# Side-chain swaps in a nanobody modelled against a Strongyloididae protein-disulfide reductase

The target is a protein-disulfide reductase from the nematode family Strongyloididae, and the sequence used may represent a single domain.

Target sequence: MNVQKLVNDVDLYRGEENEGKGSSILKGHVVGLYFSAGWCGPCRQFTPKLKRFYENVKKEGKKFEIIFISVDREKEDCFEYYEEKMGKWLMMDYNLDDAQSLKEQCSIQTIPSFKIVKSDGTIVVEDARSAVVDEGSDNPLALFEKWEQYAF

The site comprises helical residues K75, E76, D77, F79, E80, Y82, E83 and E84, strand residues Y13 and E17, and loop residues G15, E16, E74, M91 and D93. The binder is a 124-residue nanobody (VHH), whose three variable loops are CDR1, CDR2 and CDR3.

Starting design: QVKLEESGGGSVQTGGSLRLTCAASGRIEFVLSNGWFRQAPGKEREFVSGITWSGDSTGYADSVKGRFTISRDNAKNTVDLQMNSLKPEDTAIYYCAAASSRKLVDSEEDFKYWGQGTQVTVSS

A model of the two together, with the target as the first chain:
């Protein structure tokens, strides 16, 4: 599994609904990869901030999607965390080997990690997590529009 | 898509027994606990029994304790409610419910997924 395959060639899910291939549903969208786990204290603190940012951007009609990549050790932890804490964004199917391959490609050292990517798998914002925390509450659209310029 | 289907309802005399089964299908990874609720005519829907995915924790309403037993078969993705020593007061529509929480939960708002219900009638 790599970022390009994730965002084009595999099925993505919005909760229990299969939304289909990324090449179909992500066209024209700014896409973020969110590495997270329910056991992680900092993730549980960051997730509500990311949810608020996502909802504010989507409310304004912007094309923005987030793909949750779980590093939970048990499938049940992943689905519980997503359902209880996350926004109505996308997730990849639960697979620890795929998540590990993506972590290696993206140089993930700590979680939570949030990165903005292009459809070719290029990372255009390495530390979008800090940007959401520092800028995402006061002027979410300005932050999003900056990412939009980098992604396209 | 999570779908819940109840079966095993019907009519029985006081003191009889029935076994209800709830079958889950679809993306069952979101089914992390189950419950049974019931609604008698003119009354609010009430909690009857609950069970966690692991089966480690079960709960019962006081009115059914000692008479009803909840169980789970993870291979079949089913949850059963064995109802013994039935009384006319047990007459209701019985609903299967599921939640995406591993904790034992007993409130309607904790359950996201619901079946259509099955009628249980206990006659004198």
């Amino acid at each position: 599994m790599n970022v390009q395959k994730l965002v084009n060639d595999v099925d993505l899910y919005r909760g229990e609904e299969n939304e289909g291939k990324g090449s179909s549903i992500l066209k024209g969208h700014v896409v973020g990869l969110y590495f997270s786990a329910g056991w992680c204290g900092p993730c549980r603190q960051f997730t509500p901030k990311l949810k608020r940012f996502y909802e504010n951007v989507k409310k304004e009609g912007k094309k923005f999607e987030i793909i949750f990549i779980s590093v939970d050790r048990e499938k049940e932890d992943c689905f519980e965390y997503y359902e209880e804490k996350m926004g109505k964004w996308l997730m990849m199917d639960y697979n620890l080997d795929d998540a590990q391959s993506l972590k290696e490609q993206c140089s993930i050292q700590t979680i939570p990690s949030f990165k903005i990517v292009k459809s070719d798998g290029t990372i255009v914002v390495e530390d979008a997590r800090s940007a959401v925390v520092d800028e995402g509450s006061d002027n979410p659209l300005a932050l999003f529009e900056k990412w939009e310029q980098y992604a396209f | 898509q999570v779908k819940l289907e109840e079966s095993g309802g019907g009519s029985v005399q006081t003191g009889g027994s029935l076994r209800l089964t709830c079958a889950a299908s679809g993306r069952i990874e979101f089914v992390l606990s189950n419950g049974w609720f019931r609604q008698a005519p003119g009354k609010e829907r009430e909690f009857v029994s609950g069970i966690t995915w692991s089966g480690d924790s079960t709960g019962y309403a006081d009115s059914v304790k000692g008479r009803f037993t909840i169980s789970r078969d993870n291979a079949k993705n089913t949850v059963d409610l064995q109802m013994n020593s039935l009384k006319p007061e047990d007459t209701a529509i019985y609903y299967c419910a599921a939640a995406s929480s591993r904790k034992l939960v007993d409130s309607e708002e904790d359950f996201k997924y619901w079946g259509q219900g099955t009628q249980v009638t206990v006659s004198s």

Residues are numbered sequentially along each chain, without an antibody numbering scheme. Nothing here is measured: all structures and outcomes are computational predictions. Each variant is built on, and compared with, the best design so far, called the incumbent. The first incumbent is the starting design, which the model cannot place confidently on the target.

## 1. Positions 99 and 100

For the variant with A to V at position 99 and S to A at position 100, the predicted affinity improves. The binder now adopts a defined pose, with its A100 against target E83 and its V99 making no persistent contact. Both swaps make CDR3 more hydrophobic, which may help it settle against the helix, but their effects cannot be separated. This variant becomes the incumbent.

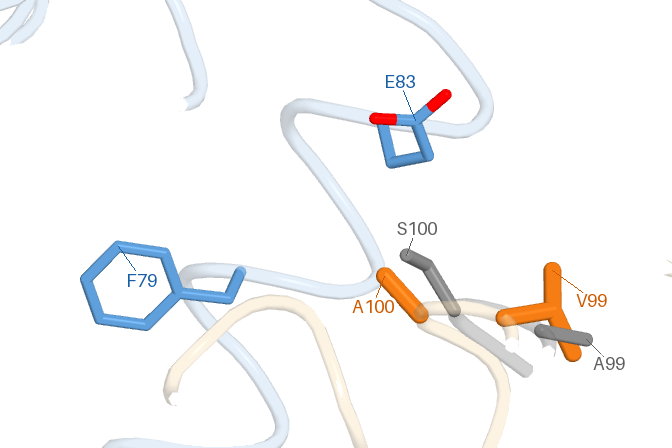
A to V at position 99 and S to A at position 100 near target F79 and E83, with old side chains gray, new ones orange and target residues blue. In every panel, a dashed line is a polar contact in that particular model; a bond that most other predictions lack is treated as absent in the text.

## 2. Position 28

Predicted binding with I to T at position 28 holds. Neither side chain at this CDR1 position engages the target consistently, which probably explains why added polarity makes little difference. The incumbent stays.

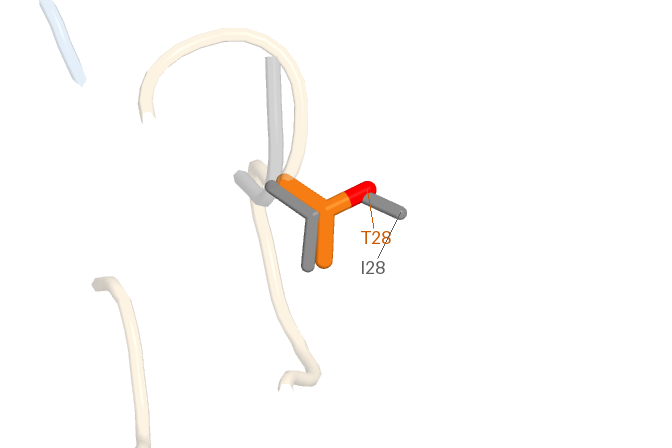
I to T at position 28, with no target residue near enough to draw.

## 3. Positions 30 and 32

With F to Y at position 30 and L to T at position 32 in place, the binder is predicted to underperform the incumbent by a wide margin. In the incumbent's CDR1, F30 nestles among target G15, E16, F79 and Y82, and L32 rests on target E76. Both swaps put a hydroxyl into a nonpolar side chain at the interface, which may disturb this packing. The variant has no reliable pose and is dropped.

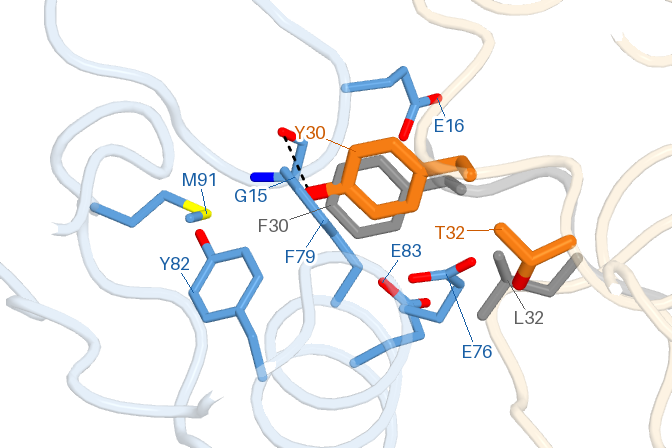
F to Y at position 30 and L to T at position 32, with target G15, E16, E76, F79 and Y82.

## 4. Positions 27, 29, 32 and 102

According to the prediction, the variant with R to H at position 27, E to R at position 29, L to W at position 32 and R to Y at position 102 binds far worse than the incumbent. No dependable pose remains.

In the incumbent, binder R27 lies against target Y13, E16 and F79, hydrogen-bonds to the G15 backbone and forms a salt bridge with D93. In CDR3, R102 bridges to target D77 and E80. Removing these positive charges from an acidic site is a plausible cause, as is the bulk of W32. Binder E29 touches target K75 and F79 but sits near the like-charged D93, so any benefit of reversing its charge could be masked. No swap is kept.

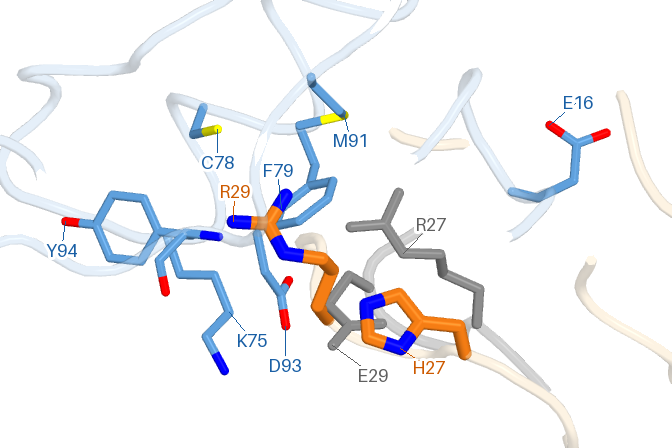
R to H at position 27 and E to R at position 29, laid onto the earlier design's pose near target E16, K75, F79 and D93.

## 5. Position 30

In terms of predicted binding, F to Y at position 30 alone is a step backward from the incumbent. Y30 keeps the phenylalanine's contacts, reaches target E83 and hydrogen-bonds to the target G15 backbone. However, binder R27 loses its own bond to that backbone and its contact with target F79, so the tyrosine appears to gain at its neighbour's expense. Because a pose survives, L to T at position 32 probably contributes to the larger loss in variant 3. The incumbent retains F30.

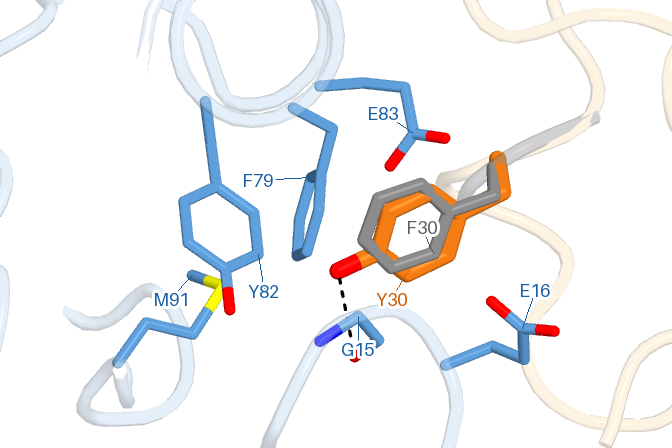
F to Y at position 30, with target G15, E16, F79, Y82 and E83.

## 6. Positions 27 and 32

Swapping R to L at position 27 and L to F at position 32 is expected to leave a much weaker binder. Leucine cannot reproduce the arginine's bonds to target G15 and D93, and phenylalanine may be too bulky where L32 meets target E76. The model no longer settles on a pose, and either swap could be responsible. Both are discarded.

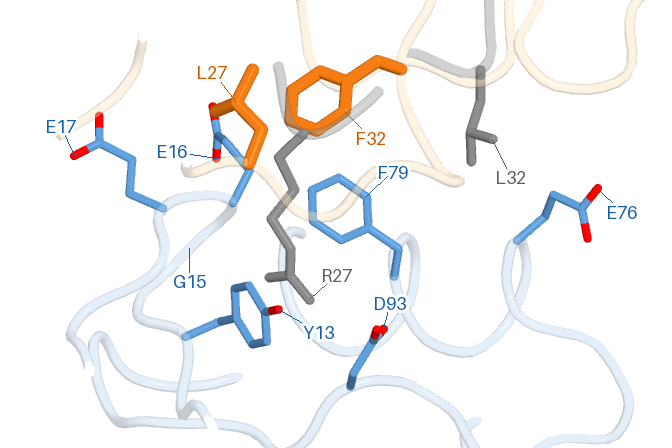
R to L at position 27 and L to F at position 32, with target Y13, G15, E76, F79 and D93.

## 7. Position 53

For the variant with W to Y at position 53, the computed affinity holds steady. Both aromatic rings lean on target E76 from CDR2, and the tyrosine adds a hydrogen bond to it. That bond may merely replace one that the glutamate would make with water. The incumbent is unchanged.

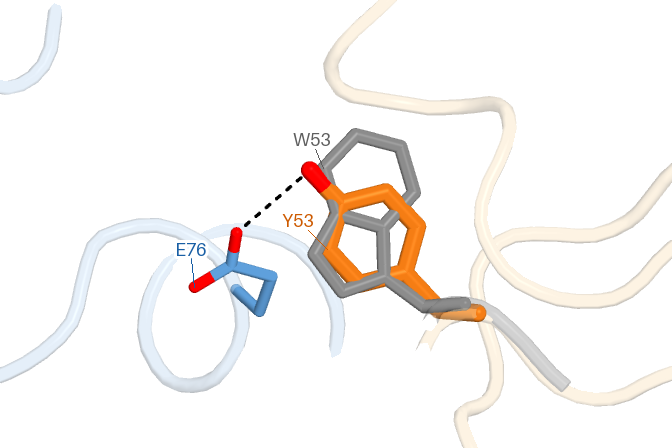
W to Y at position 53, beside target E76.

## 8. Positions 29 and 101

Modelled binding with E to Y at position 29 and S to R at position 101 worsens sharply. In the incumbent, E29 contacts target K75 and F79, while S101 only grazes target E80 and E84. Charge alone would favor an arginine near these glutamates, yet the variant has no trustworthy pose. Either larger side chain may fit poorly, but the contacts do not settle the cause. Neither is kept.

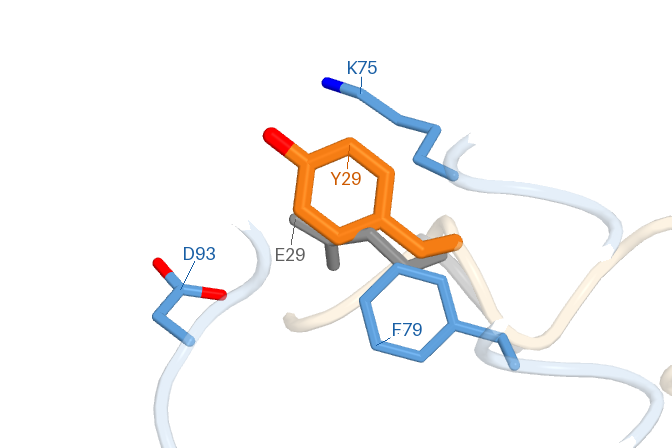
E to Y at position 29, with target K75, F79 and D93.

## 9. Position 113

With Y to M at position 113 in place, the binder is predicted to underperform the incumbent. Y113, in CDR3, lies against target E16 and hydrogen-bonds to it, whereas methionine has no side-chain donor and scarcely reaches it. Binder K112 also loses its salt bridge to E16. This glutamate appears to need a polar partner, and the swap is rejected.

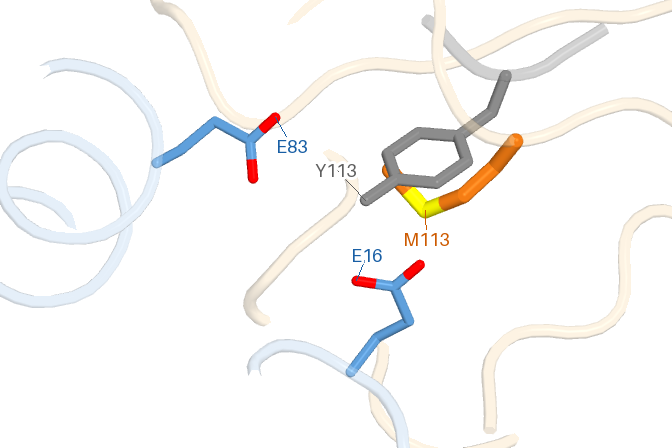
Y to M at position 113, with target E16 and E83.

## 10. Positions 100 and 103

According to the prediction, the variant with A to W at position 100 and K to N at position 103 binds far worse than the incumbent, and its placement becomes uncertain. Binder A100 sits directly against target E83, where tryptophan may find no room. K103 only brushes target E80, but removing its charge could weaken attraction to the acidic helix. Both swaps are dropped.

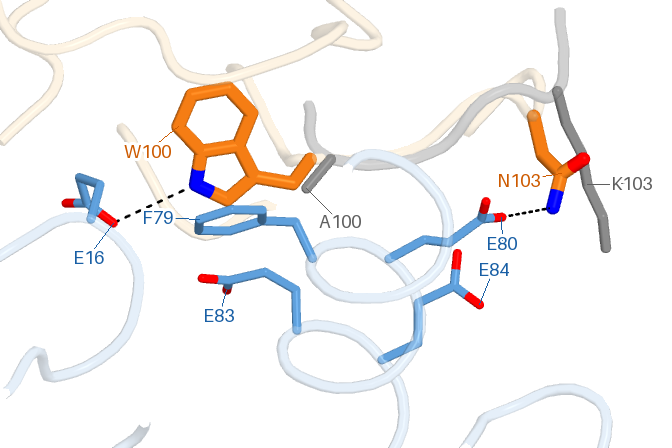
A to W at position 100 and K to N at position 103, with target F79, E80, E83 and E84.

## 11. Position 102

In terms of predicted binding, R to K at position 102 is a large improvement over the incumbent. Lysine preserves the arginine's contact with target E76, its salt bridge to D77 and its backbone hydrogen bond to E80. It packs against E80 instead of forming a salt bridge with it. Elsewhere, binder E29 no longer sits close to target D93. The slimmer side chain may allow a better seating that eases this repulsion, although the contacts only partly explain so large a gain. This variant becomes the incumbent.

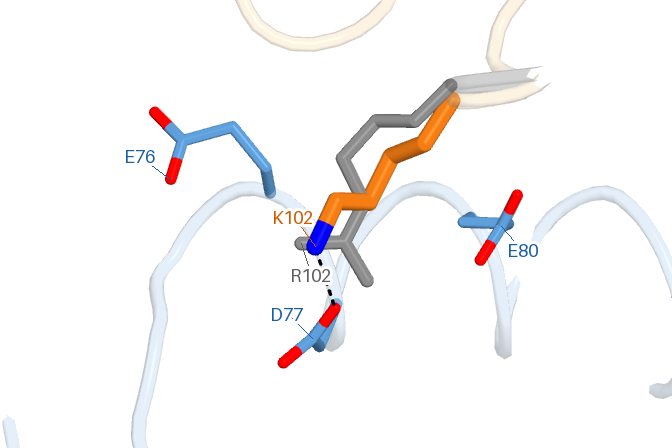
R to K at position 102, with target E76, D77 and E80.

## 12. Positions 29, 53, 104 and 113

Swapping E to Q at position 29, W to R at position 53, L to V at position 104 and Y to R at position 113 is expected to give a stronger binder. R113 forms salt bridges with target E16 and E83, as binder K112 gives up its own to the same residues. Q29 keeps the contact with target F79 without a negative charge. R53 largely withdraws from target E76, and position 104 stays out of contact.

Binder V2 and A100 also gain backbone hydrogen bonds to target E16 and E83, respectively. Better charge matching is a plausible explanation, but no swap can be credited individually. All four enter the new incumbent.

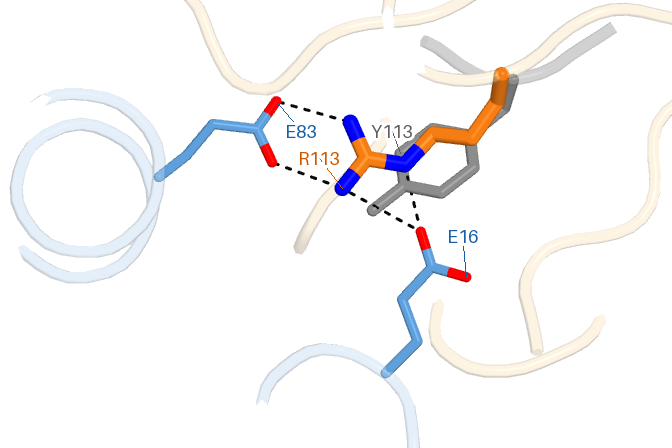
Y to R at position 113, with target E16 and E83.

## 13. Position 106

For the variant with D to R at position 106, the predicted affinity holds steady. Neither residue makes lasting contact from this part of CDR3, although binder K102 gains a salt bridge to target E74. Positive charge away from the interface seems to offer little, and the incumbent stays.

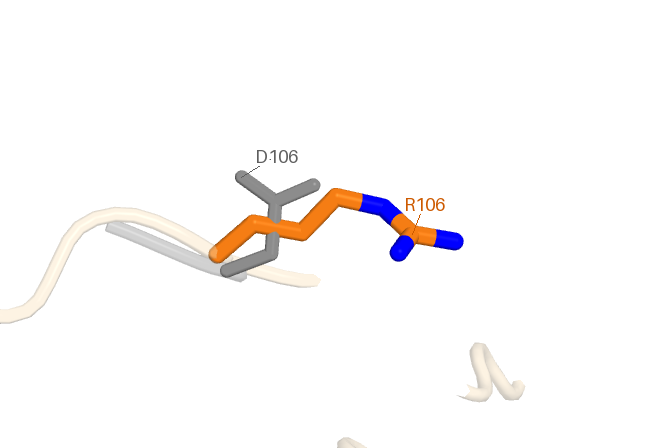
D to R at position 106, with no target residue within drawing range.

## 14. Positions 52 and 107

Predicted binding with T to I at position 52 and S to G at position 107 improves. Neither position, in CDR2 and CDR3 respectively, touches the target persistently before or after. Binder S54 gains a hydrogen bond to target E76, while L32 loses a contact with target E80. The effect is presumably indirect, perhaps through loop shape. Both swaps pass into the new incumbent.

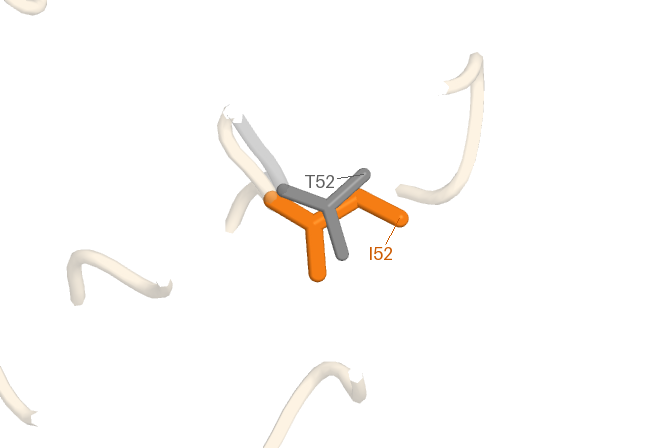
T to I at position 52, with no target residue close enough to show.

## 15. Positions 30 and 113

With F to W at position 30 and R to Q at position 113 in place, the binder is predicted to fall far below the incumbent. W30 keeps the phenylalanine's contacts and extends to target M91, but binder R27 loses touch with target F79, as it does beside Y30. Neutral Q113 hydrogen-bonds to target E16 but cannot sustain the salt bridges to E16 and E83.

Binder V2 and S54 also lose their hydrogen bonds, and a renewed bridge from binder K112 to target E83 does not compensate. Crowding and lost charge may both contribute. The variant is discarded.

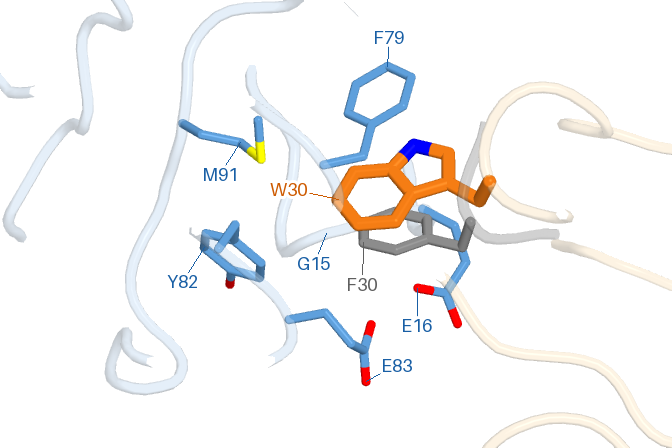
F to W at position 30, with target G15, E16, F79, Y82 and M91.

## 16. Positions 27, 32, 54 and 112

According to the prediction, the variant with R to I at position 27, L to I at position 32, S to T at position 54 and K to R at position 112 binds far worse than the incumbent. I27 lies against target Y13, E16 and E17, but lacks the arginine's links to G15, F79 and D93. T54 loses the serine's hydrogen bond to target E76, and binder V99 leaves target E83. I32 still meets E76, and position 112 remains marginal at E83. The lost polar bonds are the likeliest cause, though none is tested alone. The incumbent stands.

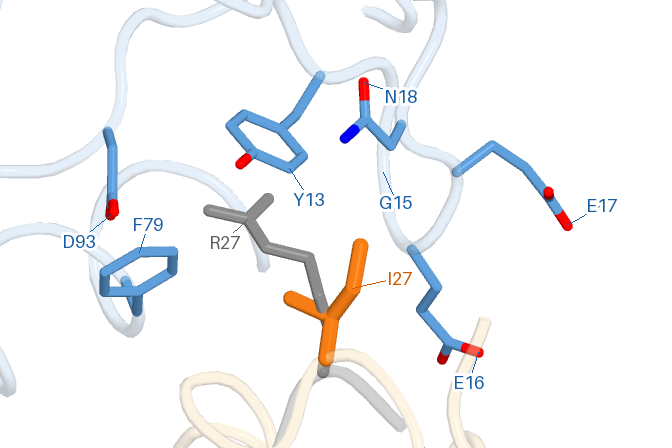
R to I at position 27, with target Y13, G15, E16, E17, F79 and D93.

## Final design and requirements of the site

The best design is variant 14, which carries the swaps from variants 1, 11, 12 and 14. It has a confidently modelled interface and is predicted to bind far better than the starting design.

Final design: QVKLEESGGGSVQTGGSLRLTCAASGRIQFVLSNGWFRQAPGKEREFVSGIIRSGDSTGYADSVKGRFTISRDNAKNTVDLQMNSLKPEDTAIYYCAAVASKKVVDGEEDFKRWGQGTQVTVSS

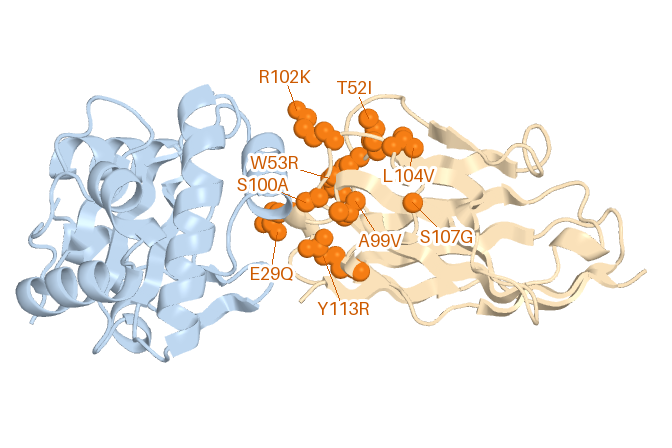
The final complex, with the target pale blue, the binder pale orange and side chains that differ from the start as orange spheres.

The predictions favor positive side chains placed directly at the target's acidic residues: binder R27 at D93, K102 at D77, and R113 at E16 and E83. Lysine is strongly preferred to arginine at position 102. The evidence for R27 and R113 is less direct, since it comes from combined swaps.

For packing, the predictions favor binder F30 against target G15, E16, F79 and Y82, neutral Q29 at F79, aliphatic L32 at E76, and compact V99 and A100 at E83. Hydrogen bonds complete the interface, from binder S54 to target E76 and from the backbones of binder Q1 and V2 to E16, A100 to E83, and K102 to E80.

They disfavor enlarging F30, even when this adds contacts, and placing methionine at position 113. Variants that remove the charge at position 27, 102 or 113, or add bulk at position 32, 100 or 101, also fare badly, though always alongside other swaps. An extra hydrogen bond or a remote positive charge is not, by itself, enough to improve predicted binding.